What improves a nanobody against a YdcH family protein

Target, a YdcH family protein from Polyangiaceae: MMKRVTETDSDAERLNHAEMRHRELDERLAELGRHAYLTPSEQLEMAELKKQKLKAKDEIHALRQRTS

Starting nanobody, numbered sequentially rather than by an antibody scheme: QVQLVESGGGSVQAGGSLRLSCAASGSFVRLYAMGWFRQAPGKEREGVAALDLPYLERYYADSVKGRFTVSLDNAKNTVYLQMNSLKPEDTALYYCAAKTPVDPGSYEEEDFQYWGQGTQVTVSA

All structures and binding effects here are computational predictions, not experimental measurements.

Variant 1. R30S+P54N+P101L outperforms the starting design in silico. In CDR1, Ser30 gives up arginine's salt bridge to target Glu48 but keeps the packing on Glu45 and backbone hydrogen bond to Gln52. In CDR2, Asn54 hydrogen-bonds to target Arg21 and Gln52, where proline only grazed His17 and Arg21. In CDR3, Leu101 rests against target Leu44 and Glu48 instead of Glu48 and Gln52. No single edit can take the credit, and all three pass into the parent, the best design so far.

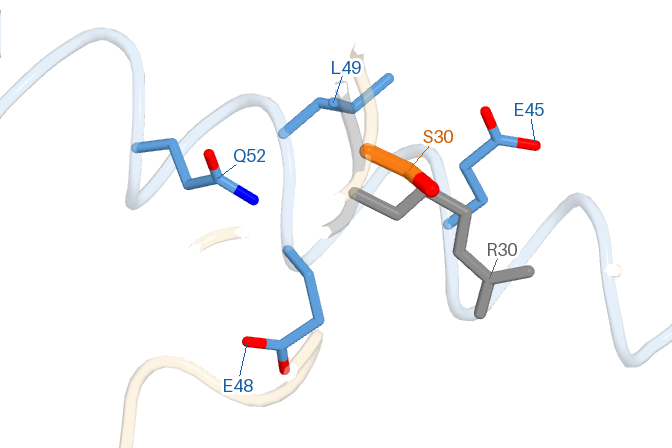
R30S near target Glu45, Glu48, Leu49 and Gln52, with the old side chain gray, the new one orange and target residues blue. These views use one predicted model apiece and draw its polar contacts as dashes; the description keeps to bonds found in a majority of the models.

Variant 2. R58L is strongly disfavored by the calculation. In the parent, CDR2 Arg58 pairs its backbone with target Val5 and forms salt bridges to Glu7 and Asp9. The variant yields no reliable binding pose. Leucine cannot pair with acids, so the positive charge probably helps anchor the target's N-terminal loop.

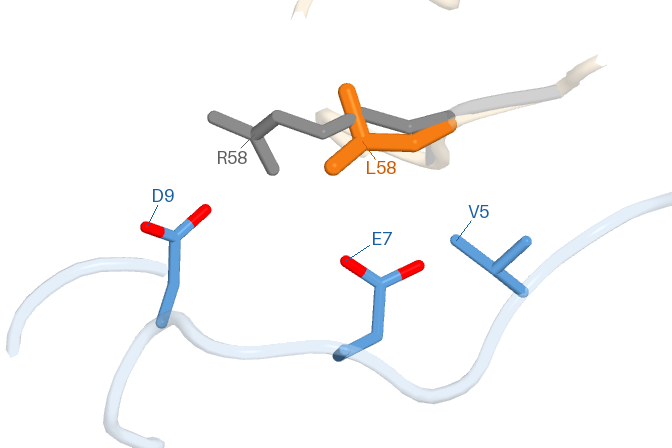
R58L overlaid on the parent's pose, near target Val5, Glu7 and Asp9.

Variant 3. With D103S, predicted binding is essentially unchanged, and the parent stays. CDR3 Asp103 forms a salt bridge with target Lys51, whereas serine makes no lasting contact. This ion pair appears dispensable, a reminder that salt bridges differ in value.

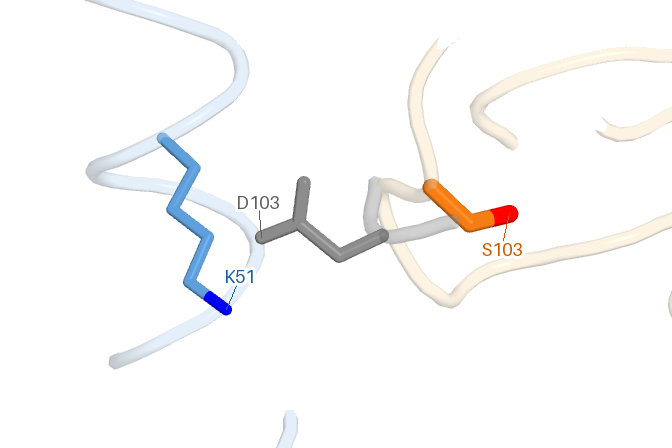
D103S near target Lys51.

Variant 4. N54Y is predicted to bind much worse. The tyrosine lies against target Arg21 and Gln52 without asparagine's hydrogen bonds to them. Binder Ser30 also loses target Glu45 and Gln52, and binder Tyr32 loses Gln52. The large ring may crowd this site enough to dislodge CDR1.

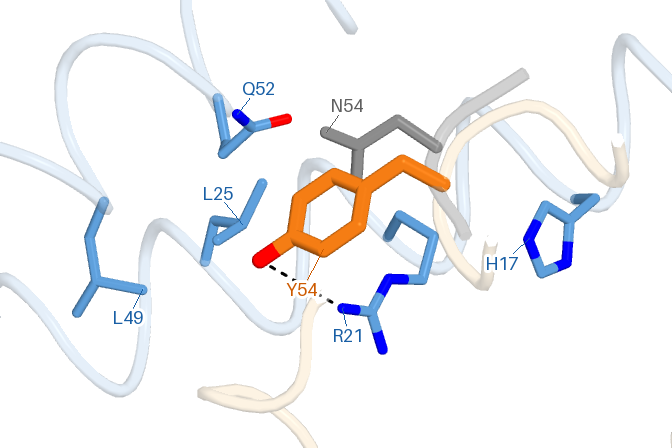
N54Y among target His17, Arg21, Leu25, Leu49 and Gln52.

Variant 5. S30G+A50L+T100Y underperforms the parent in silico. Gly30 only brushes target Leu49 and Gln52, giving up serine's hold on Glu45 and Gln52. CDR2 Leu50 contacts target Met2 just as alanine does, and CDR3 Tyr100, like threonine, hardly reaches the target. The loosened CDR1 is a plausible cause, but the three effects cannot be separated.

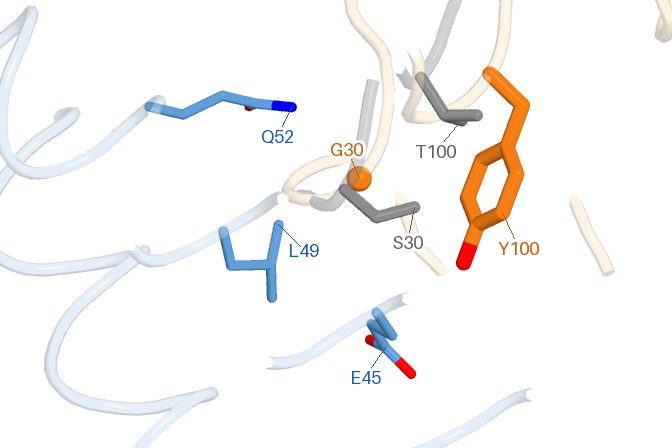
S30G and T100Y near target Glu45, Leu49 and Gln52.

Variant 6. The predicted effect of V29N is strongly negative. CDR1 Val29 nestles against target Glu24, Leu25 and Arg28, and its backbone hydrogen-bonds to Arg21. Asparagine retains only Glu24, and the adjacent binder Ser30 loses its contacts too. Leu25 and the carbon stems of the charged residues likely form a greasy patch that suits valine better than a polar amide.

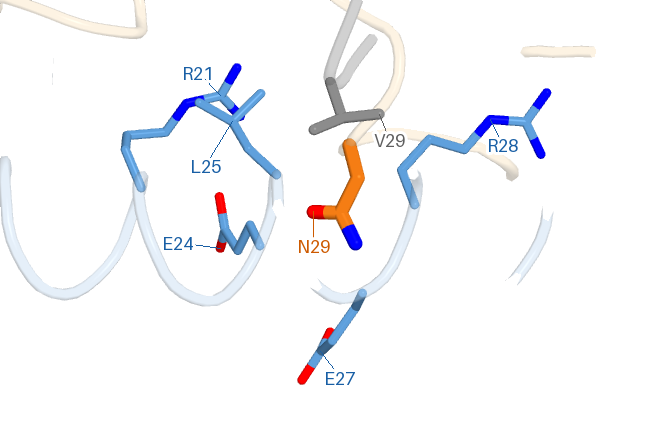
V29N beside target Arg21, Glu24, Leu25, Glu27 and Arg28.

Variant 7. L53F+Y55H+V102Y sharply reduces predicted binding. CDR2 Phe53 keeps leucine's backbone hydrogen bond to target His17. Binder His55 barely reaches target Glu59, whereas tyrosine engages Arg14, Lys55 and Glu59. CDR3 Tyr102 lies against target Leu44, abandoning valine's backbone hydrogen bond to Glu48 and its packing on Lys51 and Lys55. Both loops lose contacts, so no one edit can be blamed.

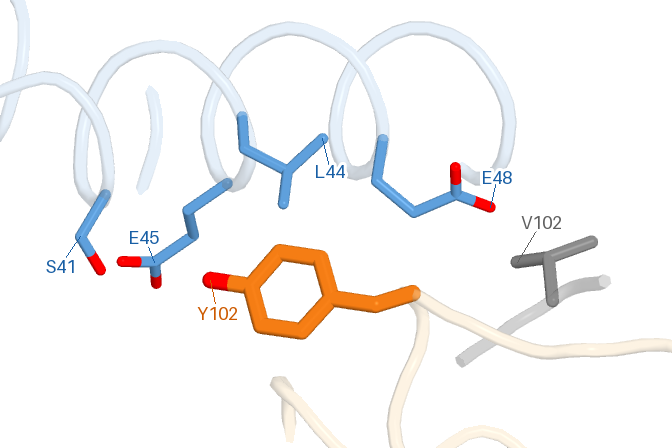
V102Y near target Ser41, Leu44, Glu45 and Glu48, with the parent overlaid on the variant's pose.

Variant 8. L56P is predicted to bind worse. In CDR2, proline touches target His17 as leucine does, but the neighboring binder Tyr55 loses its hydrogen bonds to target Arg14 and Lys55. Proline restricts the backbone and may reshape the loop.

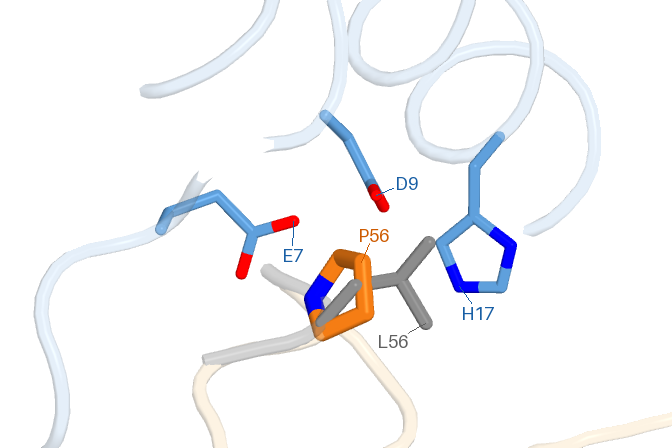
L56P near target Glu7, Asp9 and His17.

Variant 9. The calculation disfavors L101W. Binder Leu101 contacts target Leu44 and Glu48, while tryptophan keeps only Glu48. Next to it, binder Val102 loses its backbone hydrogen bond to Glu48 and its contact with Lys51. The bulky ring seems to unseat this stretch of CDR3.

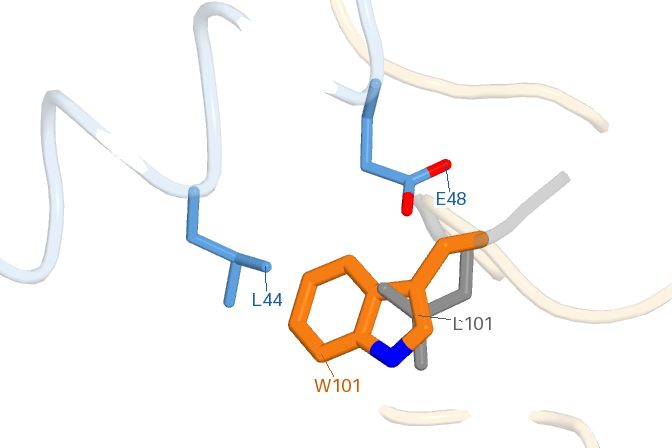
L101W beside target Leu44 and Glu48.

Variant 10. For L56E, predicted binding is greatly reduced. Binder Leu56 rests on target His17, but with glutamate there, no dependable pose emerges. The edit replaces a nonpolar contact with a negative charge near target Asp9, so repulsion and the cost of shedding water could both contribute.

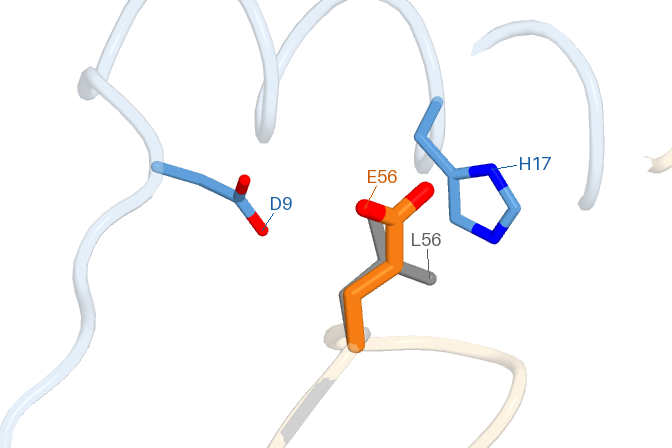
L56E overlaid on the parent's pose, near target Asp9 and His17.

Variant 11. L31H underperforms by a wide margin in silico. In CDR1, both leucine and histidine hydrogen-bond to target Arg21 through the backbone, so the direct contact does not explain the result. Binder Ser30 and Tyr55 lose contacts, hinting that leucine supports the shape of the loops.

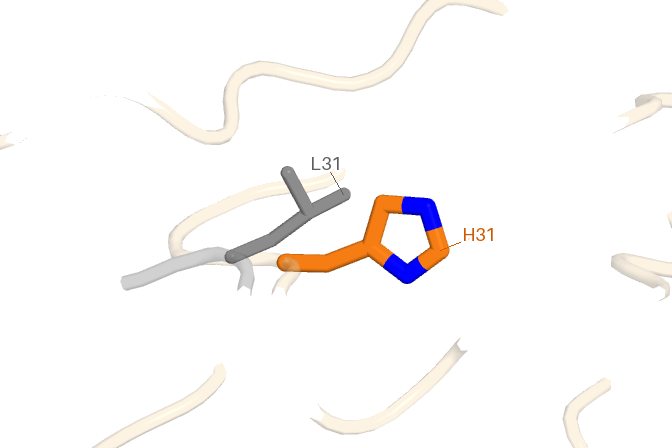
L31H, with no target residue close enough to be drawn.

Variant 12. Y55N improves predicted binding and is carried forward. Binder Tyr55 hydrogen-bonds to target Arg14 and the backbone of Lys55, and packs against Lys55 and Glu59. Asparagine keeps only Glu59. However, target Lys55 gains a salt bridge from binder Asp52 and a hydrogen bond from binder Tyr32. Removing the ring may let the lysine settle between these polar partners.

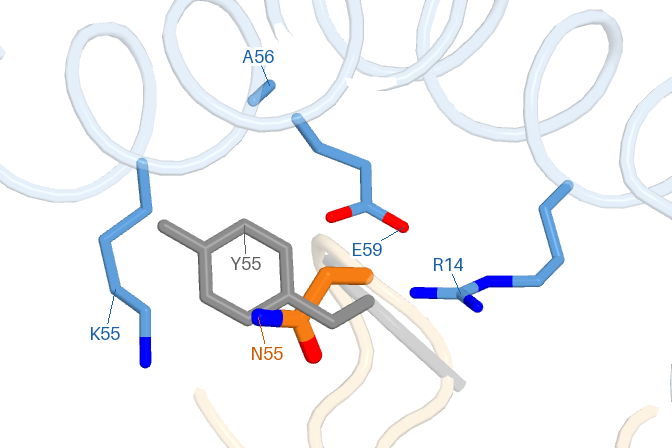
Y55N near target Arg14, Lys55, Ala56 and Glu59.

Variant 13. N54F is heavily disfavored by the calculation. Binder Asn54 hydrogen-bonds to target Arg21 and Gln52, whereas phenylalanine turns toward Lys55, Ala56 and Glu59, with a backbone hydrogen bond to His17. The salt bridge from binder Asp52 to target Lys55 disappears. As with tyrosine, the ring appears too large for the site.

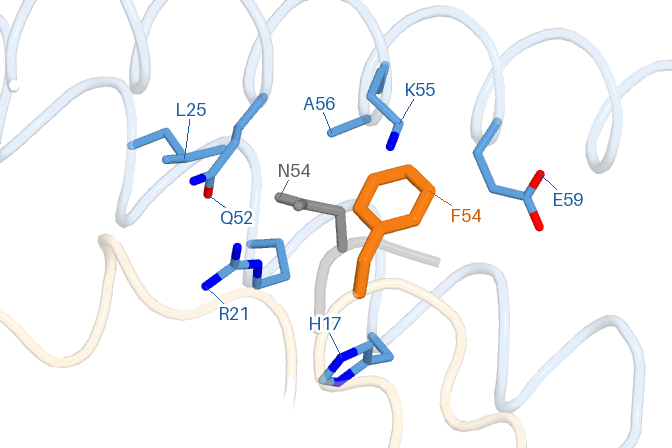
N54F among target His17, Arg21, Leu25, Gln52, Lys55, Ala56 and Glu59.

Variant 14. S30D is predicted to bind better and becomes the parent. Binder Asp30 keeps serine's packing on target Glu45 and backbone hydrogen bond to Gln52. It loses the hydrogen bond to Glu45 and puts a like charge beside it, which would normally be unfavorable. The contacts do not account for this gain.

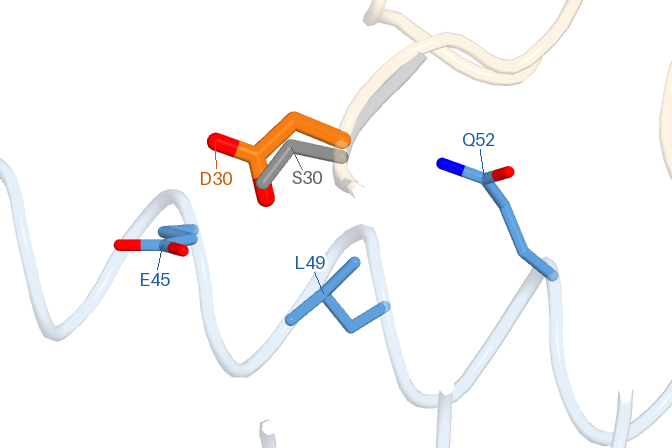
S30D near target Glu45, Leu49 and Gln52.

Variant 15. L53G+N54W+E57Q has a strongly negative predicted effect, and no credible pose is found. In the parent's CDR2, Leu53 makes a backbone hydrogen bond to target His17, Asn54 engages Arg21, Gln52 and Lys55, and Glu57 forms a salt bridge with Arg4. The edits add flexibility, bulk and a neutral amide, respectively. Tryptophan fits the pattern of poorly tolerated rings at binder position 54, but any of the three could contribute.

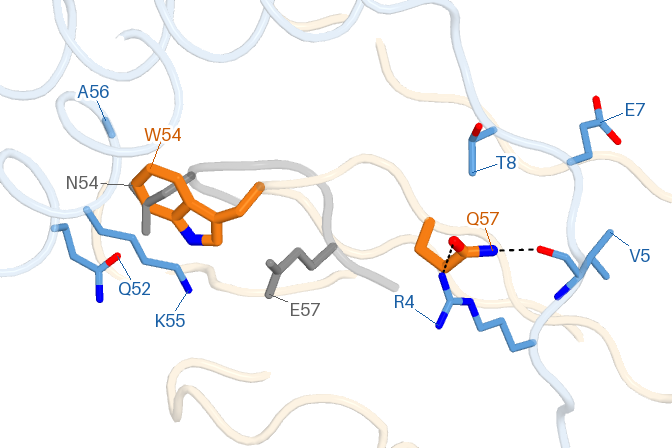
N54W and E57Q with target Arg4, Val5, Glu7, Thr8, Gln52, Lys55 and Ala56.

Variant 16. N54V is favored by the calculation and joins the parent. Binder Val54 gives up asparagine's hydrogen bonds to target Arg21 and Gln52 and instead fits against Gln52, Lys55 and Ala56. Those bonds are thus not essential. Taken with the aromatic variants, this suggests that compact size matters more here than polarity.

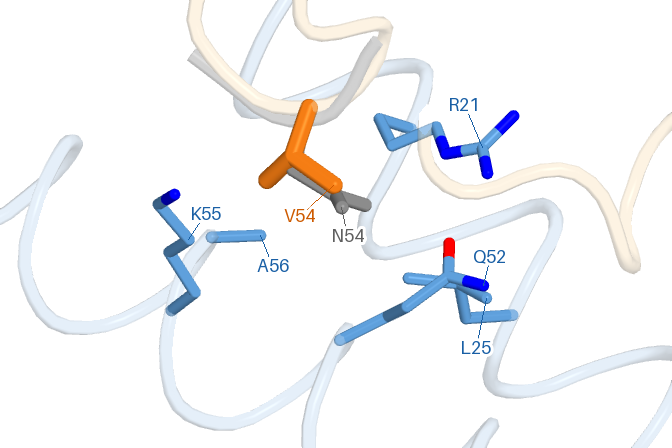
N54V among target Arg21, Leu25, Gln52, Lys55 and Ala56.

Variant 17. L31I leaves predicted binding about the same and is not kept. Binder Ile31 preserves the backbone hydrogen bond to target Arg21, and a few contacts appear elsewhere without clear benefit. Unlike histidine, isoleucine is aliphatic and may support the loop much as leucine does.

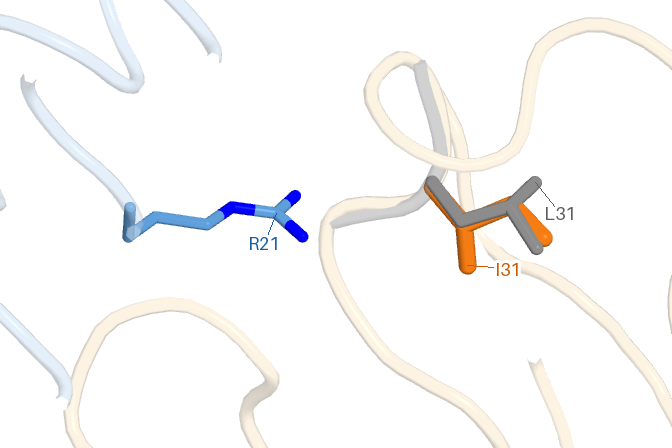
L31I near target Arg21.

The best design overall is variant 16, which carries R30D+P54V+Y55N+P101L relative to the start and is predicted to bind far better than it.

Final sequence: QVQLVESGGGSVQAGGSLRLSCAASGSFVDLYAMGWFRQAPGKEREGVAALDLVNLERYYADSVKGRFTVSLDNAKNTVYLQMNSLKPEDTALYYCAAKTLVDPGSYEEEDFQYWGQGTQVTVSA

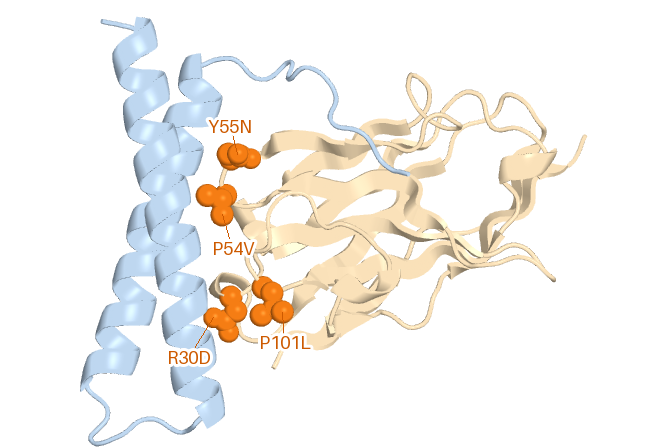
The final complex, with the target pale blue, the binder pale orange and side chains that differ from the start as orange spheres.

The predictions favor a binder that grips both the target's N-terminal loop and its helices. At the loop, they favor positively charged binder Arg58 facing target Glu7 and Asp9. Binder Arg58 and Tyr60 also pair their backbones with target Val5 and Lys3, while binder Glu57 and Asp62 meet Arg4 and Lys3, although these contacts are not tested in isolation.

On the helices, the predictions favor modest aliphatic binder side chains: Val29 on target Leu25, Val54 by Ala56, Leu56 on His17, Leu101 by Glu48, and leucine or isoleucine at binder position 31. They prefer asparagine to tyrosine at binder position 55, with target Lys55 then engaging binder Asp52 and Tyr32. Aspartate is favored at binder position 30 for unclear reasons, and the charge of binder Asp103 appears optional.

In the binder, the predictions argue against aromatic rings at position 54, tryptophan at 101, asparagine at 29, histidine at 31, proline or glutamate at 56, and replacing Arg58 with leucine.